# Recognition of an acidic YopX domain surface by a nanobody

A surface rich in carboxylates is costly to bind, because each buried acid gives up water and needs a new polar partner. This site, on a YopX protein domain-containing protein from Desulfuromonadia, posed that problem mostly on loops, where aspartates and glutamates lay among hydrophobic side chains and exposed backbone.

Target sequence: MIIDGTYEIVEMEQWDKEAIDLVEPGYIRIKGNRGELHFICVDGDMDIRRDKAGGYKFSWDGNDECDSASGFGEFVCDGDILTGRIYCHDGDDSSFVAKKIL

Starting nanobody: QVQLVESGGGLVQPGGSLRLSCVDSRSIFSRYIKNWYRQAPGKERELVAALSARGVTKYADSVKGRFTISRDNAKNTVYLQMRDLKPEDTAVYYCNLRKATRPRDGPWGQGTQVTVSS

Backbone model:
Amino acid sequence: MIIDGTYEIVEMEQWDKEAIDLVEPGYIRIKGNRGELHFICVDGDMDIRRDKAGGYKFSWDGNDECDSASGFGEFVCDGDILTGRIYCHDGDDSSFVAKKIL
Amino acid sequence: QVQLVESGGGLVQPGGSLRLSCVDSRSIFSRYIKNWYRQAPGKERELVAALSARGVTKYADSVKGRFTISRDNAKNTVYLQMRDLKPEDTAVYYCNLRKATRPRDGPWGQGTQVTVSS
Repeated sequence: MIIDGTYEIVEMEQWDKEAIDLVEPGYIRIKGNRGELHFICVDGDMDIRRDKAGGYKFSWDGNDECDSASGFGEFVCDGDILTGRIYCHDGDDSSFVAKKIL
Repeated sequence: QVQLVESGGGLVQPGGSLRLSCVDSRSIFSRYIKNWYRQAPGKERELVAALSARGVTKYADSVKGRFTISRDNAKNTVYLQMRDLKPEDTAVYYCNLRKATRPRDGPWGQGTQVTVSS
């Protein structure tokens, strides 16, 4: 897709940058309708769909360390910037901003 | 609301050592990220050290090599071992437990004062 690439997560409303990068710099990697997300100690596989309004929606499944974790989210892409929200099943939600690095 | 209790602060000379403790009696202790923050007068609260449930650690650059975070899950206790203390380490130190997928479940303790003065 046009949005394919690796995006560094630079902001989340629930976390400062140091926390986002606890293990490694937070990121969203997109290739076609698949992706990978990482923030804090969460790792997830993404299934991405374009919605009718020109944005994107996704589901994700993965881990919060030793615990299973999953959810969904949404974002828009404006140039090299992703702006969106991630929702965690049985958890909280957060905004995010990610900037393309590759 | 909170079962977090910090202790171990005090007055020390530069180059000295202190060990801070934080006890949380909740059953969630082992699965949450353990954090130490500090706040000096007139400054914002800053992250000092973090320890994930799997044992991944992160330290602020200003304390790397001098501070060590650890835990004892059986005692629901997180520690901050501080060595080679400097006047700029003077602050109130707080522990905080957080889950990455549940950030609102991270209560704060009352804090413990650390003062480094010659």

Residues are numbered sequentially along each chain, without an antibody numbering scheme. All structures and outcomes here were predicted by computation, and real binding may differ.

At the start, the nanobody's CDR1 and CDR2 loops met the target around L22, C41 and the acidic loop from D64 to D67. CDR3 reached from that loop to target W15 and D92. Each candidate was made from, and compared with, the working design, the best found up to that point.

## T101I

T101I in CDR3 gave a much poorer predicted binder. The threonine had hydrogen-bonded to target D64 and rested against C88, whereas the isoleucine variant could not be placed reliably. Isoleucine keeps the branching but adds bulk and lacks a hydroxyl, which probably suited the nearby carboxylate poorly.

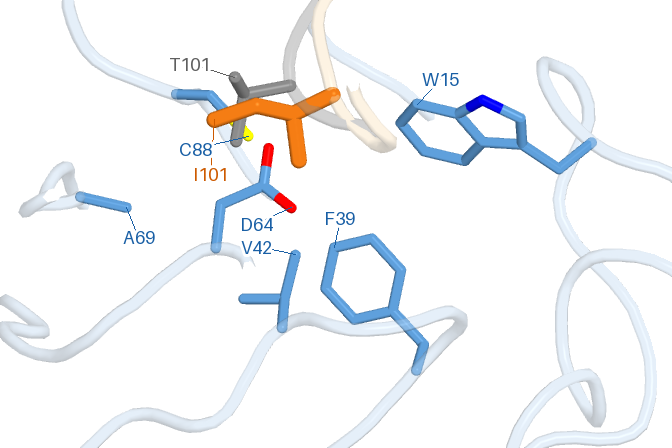
T101I near target D64 and C88, with the old side chain gray, the new one orange and target residues blue. Here and below, any dashes link polar atoms that lie close in one sampled model; the description keeps to bonds found in a majority of the models.

## R98G, K99R, P103T and R104I

Predicted affinity decreased sharply with R98G, K99R, P103T and R104I. The original CDR3 residues had touched target Q14, W15 and D92, and the lysine had formed salt bridges with D64 and D67. No dependable complex emerged, and no single substitution could be blamed.

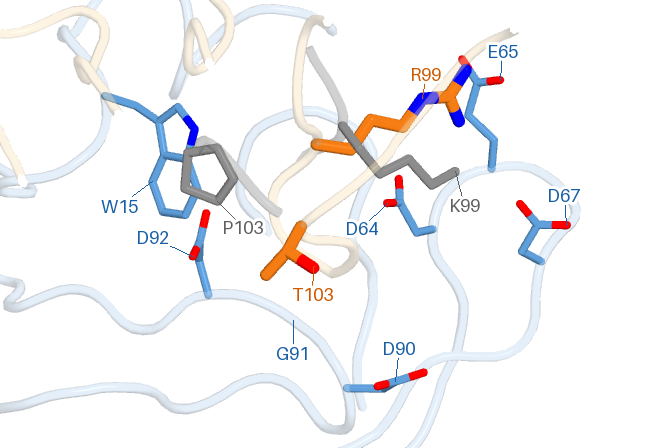
K99R and P103T with target W15, D64, D67 and D92.

## I33Y, R54K, P103D and R104G

Together, I33Y, R54K, P103D and R104G were predicted to be very harmful. They altered contacts from all three loops, including that of binder I33 with target L22 and C41, and left the binding mode uncertain. An aspartate near target D92 may have been repelled, although that effect was not isolated.

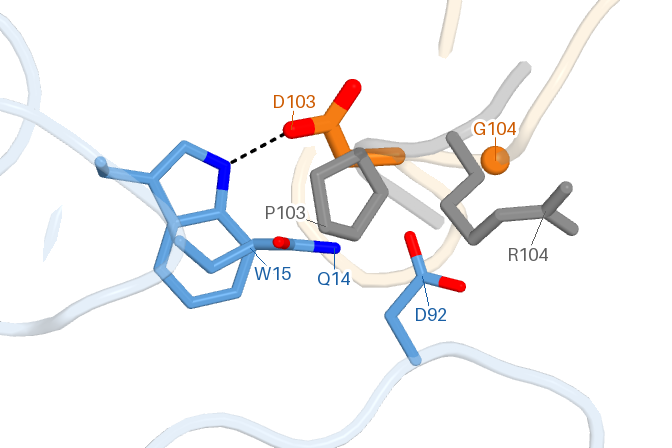
P103D and R104G beside target Q14, W15 and D92.

## K58R

K58R in CDR2 was expected to enhance affinity. The lysine had lain against target E18, D21 and L22. Arginine kept those contacts and added hydrogen bonds to the backbone of the helical residues E18 and D21, plausibly through the longer reach and extra donors of its guanidinium group. CDR3 also shifted, bringing binder A100 against target W15 as binder P103 left it. This candidate became the working design.

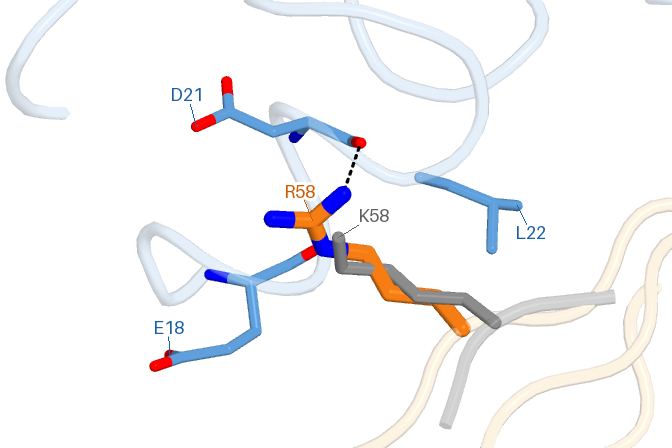
K58R beside target E18, D21 and L22.

## A53S, V56T, A100L and R102Y

The candidate bearing A53S, V56T, A100L and R102Y was a far poorer predicted binder. Binder V56 had made nonpolar contact with target V23, and binder A100 with target W15 and I40. The other two positions had hydrogen-bonded to target E65 and D90. With no trustworthy structure for the variant, the contacts did not reveal the cause.

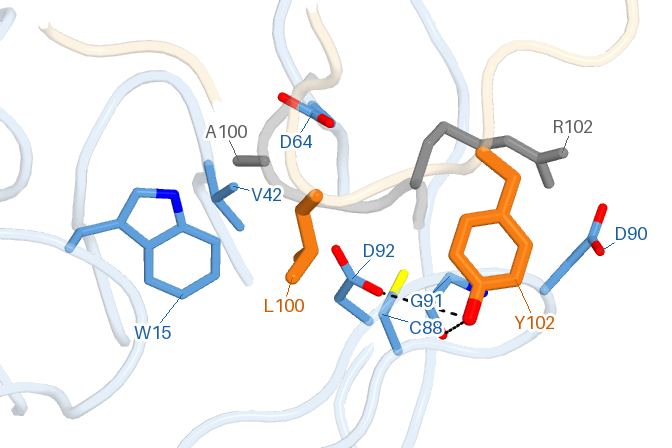
A100L and R102Y among target W15, V42, D90 and D92.

## A100L

On its own, A100L was predicted to be strongly deleterious. The alanine methyl had fitted against target W15 and I40, and with leucine the nanobody found no well-defined position. Crowding was the likely reason. This substitution could have accounted for the preceding result, though that did not clear its companions.

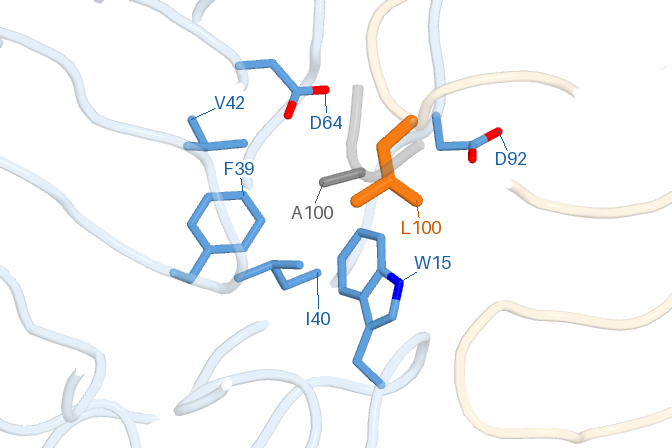
A100L near target W15, F39 and I40.

## R58N

R58N was expected to reduce affinity greatly. Asparagine still touched target L22 but lost the packing and backbone hydrogen bonds at E18 and D21. Its amide can donate hydrogen bonds, but the side chain was apparently too short to deliver them.

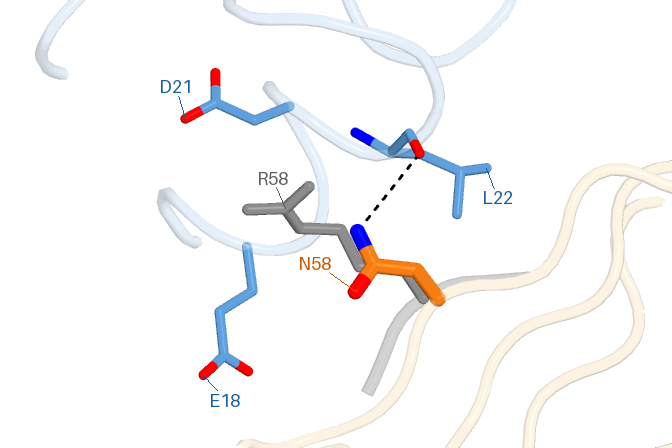
R58N with target E18, D21 and L22.

## S52T, R54S, R58K and P103Y

Combining S52T, R54S, R58K and P103Y caused a large decrease in predicted affinity. Serine at 54 gave up packing against target E65 and C66, and lysine at 58 lost target E18, reversing an earlier gain. New contacts from the threonine to target L22, and from the tyrosine to target Q14, W15 and D92, evidently did not compensate. The individual contributions remained unresolved.

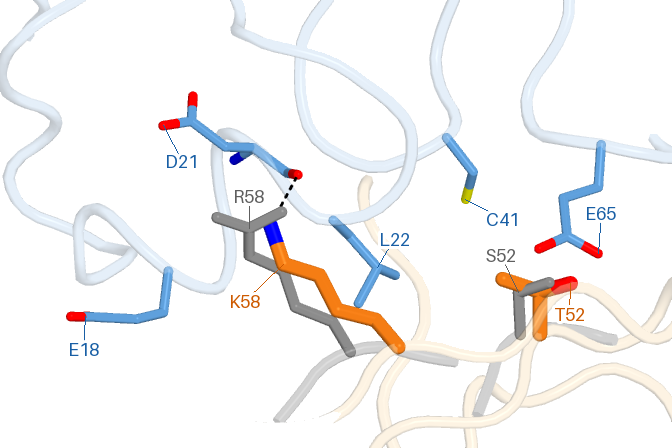
R58K and S52T with target E18, D21, L22, C41 and E65.

## R31H, S52T, R54Y and T101S

Predicted affinity increased with R31H, S52T, R54Y and T101S. Histidine replaced a salt bridge to target D67 with a hydrogen bond and packing against C66 and D67. Threonine at 52 kept the hydrogen bond to target E65 while gaining contact with L22 and C41. Tyrosine lay along target E65 and C66, adding a hydrogen bond to the C66 backbone. Serine at 101 retained the bonds to target D64 but shed contacts with V42, A69 and C88.

Elsewhere, binder R58 lost target E18, and binder R98 gained a salt bridge to target D92. All four substitutions were carried forward, and none could be credited alone. Since two arginines were removed, local fit seemed to matter more than overall positive charge.

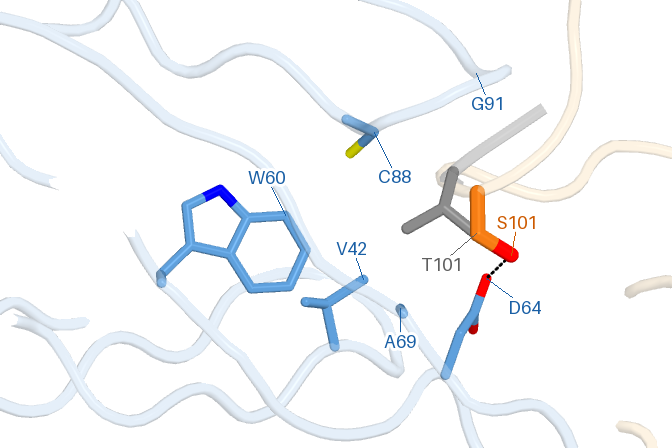
T101S among target V42, D64, A69 and C88.

## S101F

S101F was predicted to be highly harmful. The serine had hydrogen-bonded to target D64, and the phenylalanine variant yielded no credible complex. As with isoleucine, a larger nonpolar group probably could not stand in for the hydroxyl.

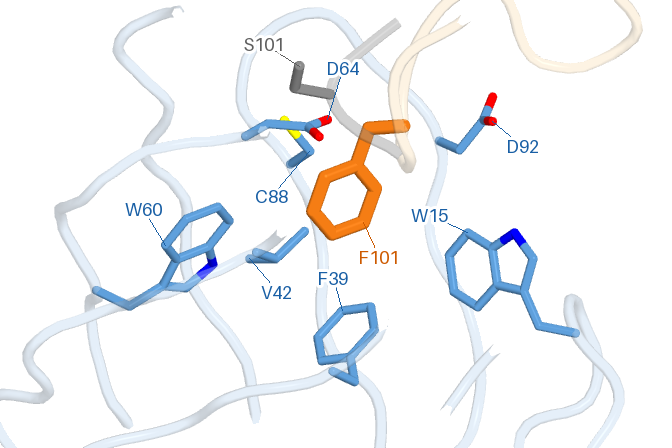
S101F near target W15, V42, D64 and C88.

## T52F

With T52F, the nanobody became a much poorer predicted binder. Threonine had served both the hydrophobic target pair L22 and C41 and the acidic E65. The variant's placement was uncertain, but a phenyl ring offers no hydroxyl and was probably too large for this junction.

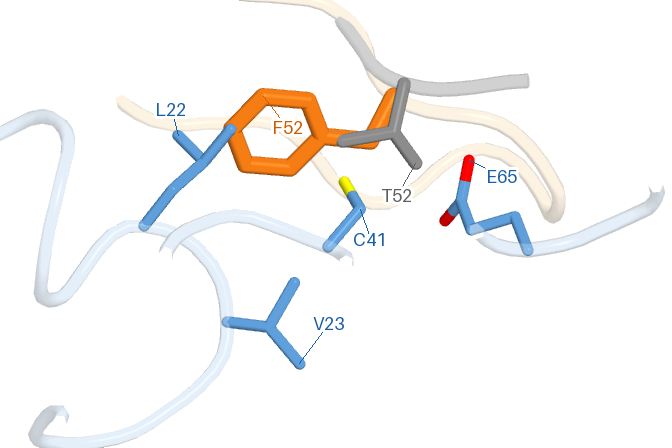
T52F laid onto the earlier design's pose, near target L22, C41 and E65.

## I33D

Predicted affinity decreased steeply with I33D in CDR1. Isoleucine had covered target L22 and C41, and no reliable arrangement was found with aspartate. The substitution presumably traded hydrophobic contact for a charge that was hard to bury, especially against an acidic target.

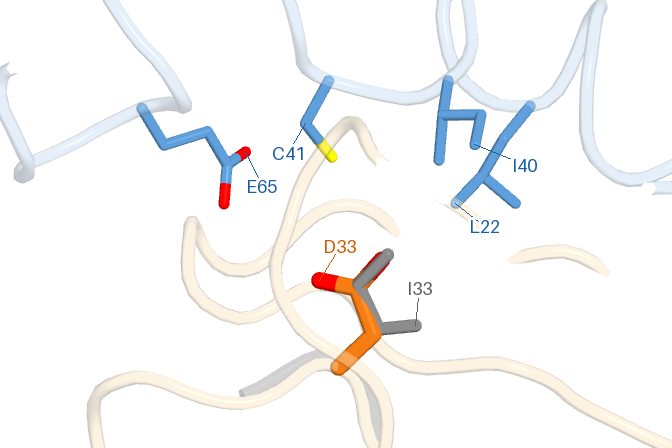
I33D overlaid on the earlier design's pose, with target L22, I40, C41 and E65.

## I33P, Y54T, S101L and P103N

The set I33P, Y54T, S101L and P103N was predicted to be severely deleterious. It removed the isoleucine on target L22 and C41, the ring along E65 and C66, the hydroxyl at D64 and the proline beside D90. The modelled complex was too uncertain to show which loss mattered most.

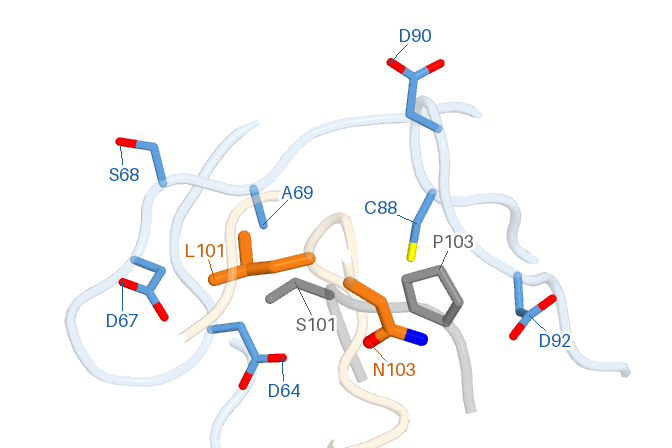
S101L and P103N near target D64, C88, D90 and D92.

## A100W

A100W was expected to reduce affinity substantially. Alanine had rested on target W15, whereas tryptophan also reached F39, V42, W60, I86, C88, D92 and D93. Meanwhile, binder R104 lost hydrogen bonds to target Q14 and D92. Taken with the leucine result, the added contacts more likely reflected a ring forced into a tight space than a good fit.

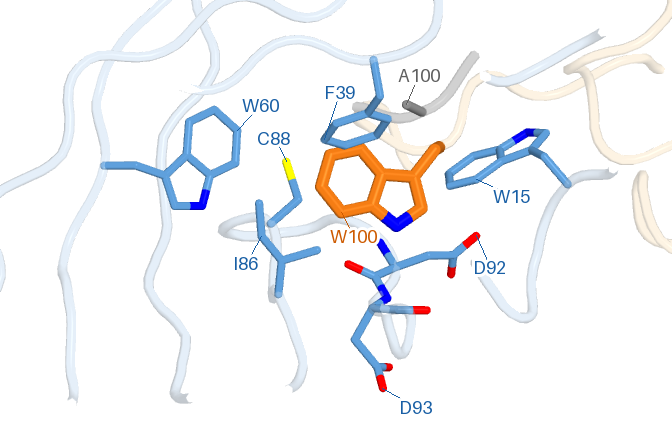
A100W among target W15, F39, W60, I86 and C88.

## R98Y

R98Y in CDR3 was predicted to be beneficial. Arginine had touched target W15, hydrogen-bonded to the Q14 backbone and paired with D92. Tyrosine gave up both polar links and lay against W15 and I40, while binder A100 gained contact with target I40 and moved its backbone hydrogen bond from target D92 to D64. An aromatic ring probably matched this hydrophobic patch better and cost less to desolvate. The substitution joined the working design.

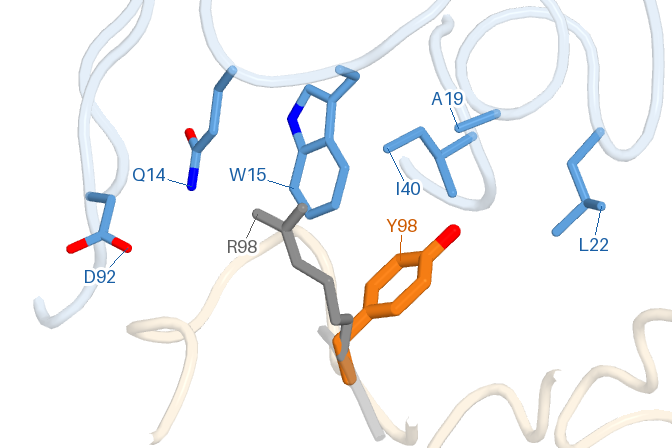
R98Y with target Q14, W15, I40 and D92.

## S101K

S101K produced a far poorer predicted binder. Lysine touched target C88 and G91 and made a backbone hydrogen bond with D92, but the serine's bonds to D64 disappeared and no salt bridge replaced them. Binder A100 also lost its hold on target W15 and D64. Opposite charge apparently could not make up for the geometry of a short hydroxyl side chain.

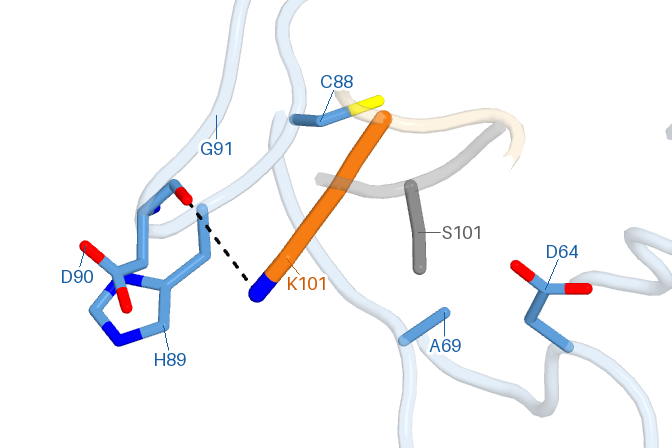
S101K near target D64, C88 and G91.

## A53R, R58V, S101N and R102K

A large decrease in predicted affinity followed A53R, R58V, S101N and R102K. Binder A53, R58 and S101 had hydrogen-bonded to target E65, D21 and D64, respectively, while binder R102 had only grazed the surface. No convincing pose remained. Earlier results made positions 58 and 101 plausible causes, without settling the matter.

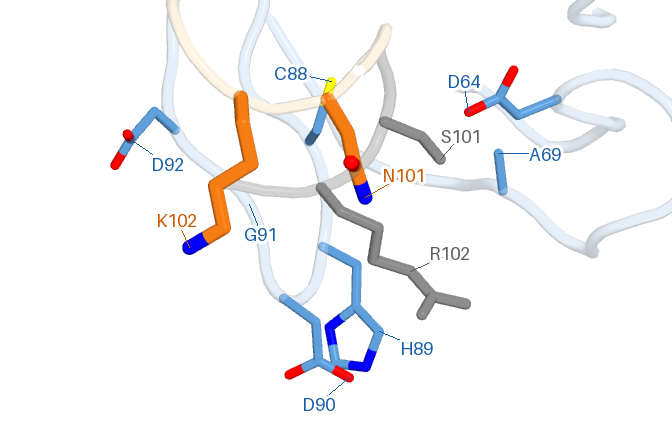
S101N and R102K with target D64, C88, D90 and D92.

## P103K

P103K was predicted to be harmful. Proline had nestled against target D90 and G91. Lysine exchanged that packing for a backbone hydrogen bond to D90 without forming a salt bridge, and binder R104 lost contact with target W15. The proline ring may have helped hold CDR3 in shape.

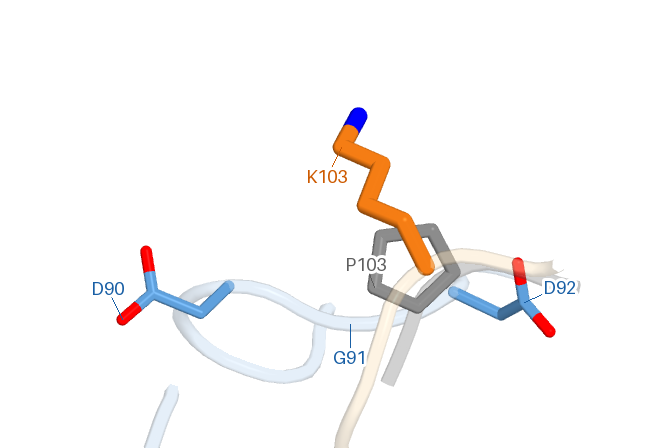
P103K beside target D90, G91 and D92.

## T52H

T52H was expected to reduce affinity markedly. Threonine had fitted among target L22, C41 and E65, but the histidine variant had no clear binding mode. Histidine can form hydrogen bonds yet fared like phenylalanine, which suggested that size limited this position.

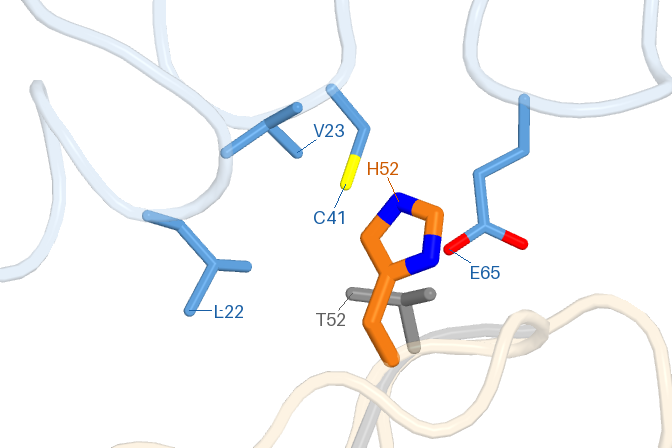
T52H superimposed on the earlier design's pose, near target L22, V23, C41 and E65.

## The resulting design

The best design carried R31H, S52T, R54Y, K58R, R98Y and T101S. It was a far better predicted binder than the starting nanobody, and its interface was modelled with confidence.

Final sequence: QVQLVESGGGLVQPGGSLRLSCVDSRSIFSHYIKNWYRQAPGKERELVAALTAYGVTRYADSVKGRFTISRDNAKNTVYLQMRDLKPEDTAVYYCNLYKASRPRDGPWGQGTQVTVSS

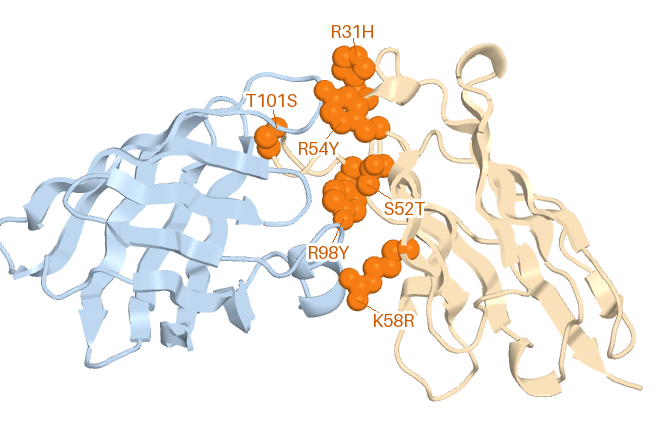
The whole final complex, with the target pale blue, the binder pale orange and side chains that differ from the start as orange spheres.

## What the predictions favored

Along the target's acidic loop, the predictions favored well-placed polar groups. A small hydroxyl side chain at binder position 101 served target D64, and binder K99 bridged target D64 and D67. Binder H31 and Y54 combined ring packing with hydrogen bonds along the same loop, although they were supported only as part of a group.

Over the hydrophobic patches, the preferred binder residues were isoleucine at 33 and a compact threonine at 52 against target L22 and C41, and tyrosine at 98 with alanine at 100 against target W15 and I40. A long arginine at 58 reached the backbone of target D21, and proline at 103 suited target D90 and G91.

The predictions argued against bulk at binder positions 52, 100 and 101, an acid at 33 and a short side chain at 58. Adding lysine at 101 or 103 also decreased predicted affinity, so even on this acidic surface, positive charge appeared useful only where it fitted the site.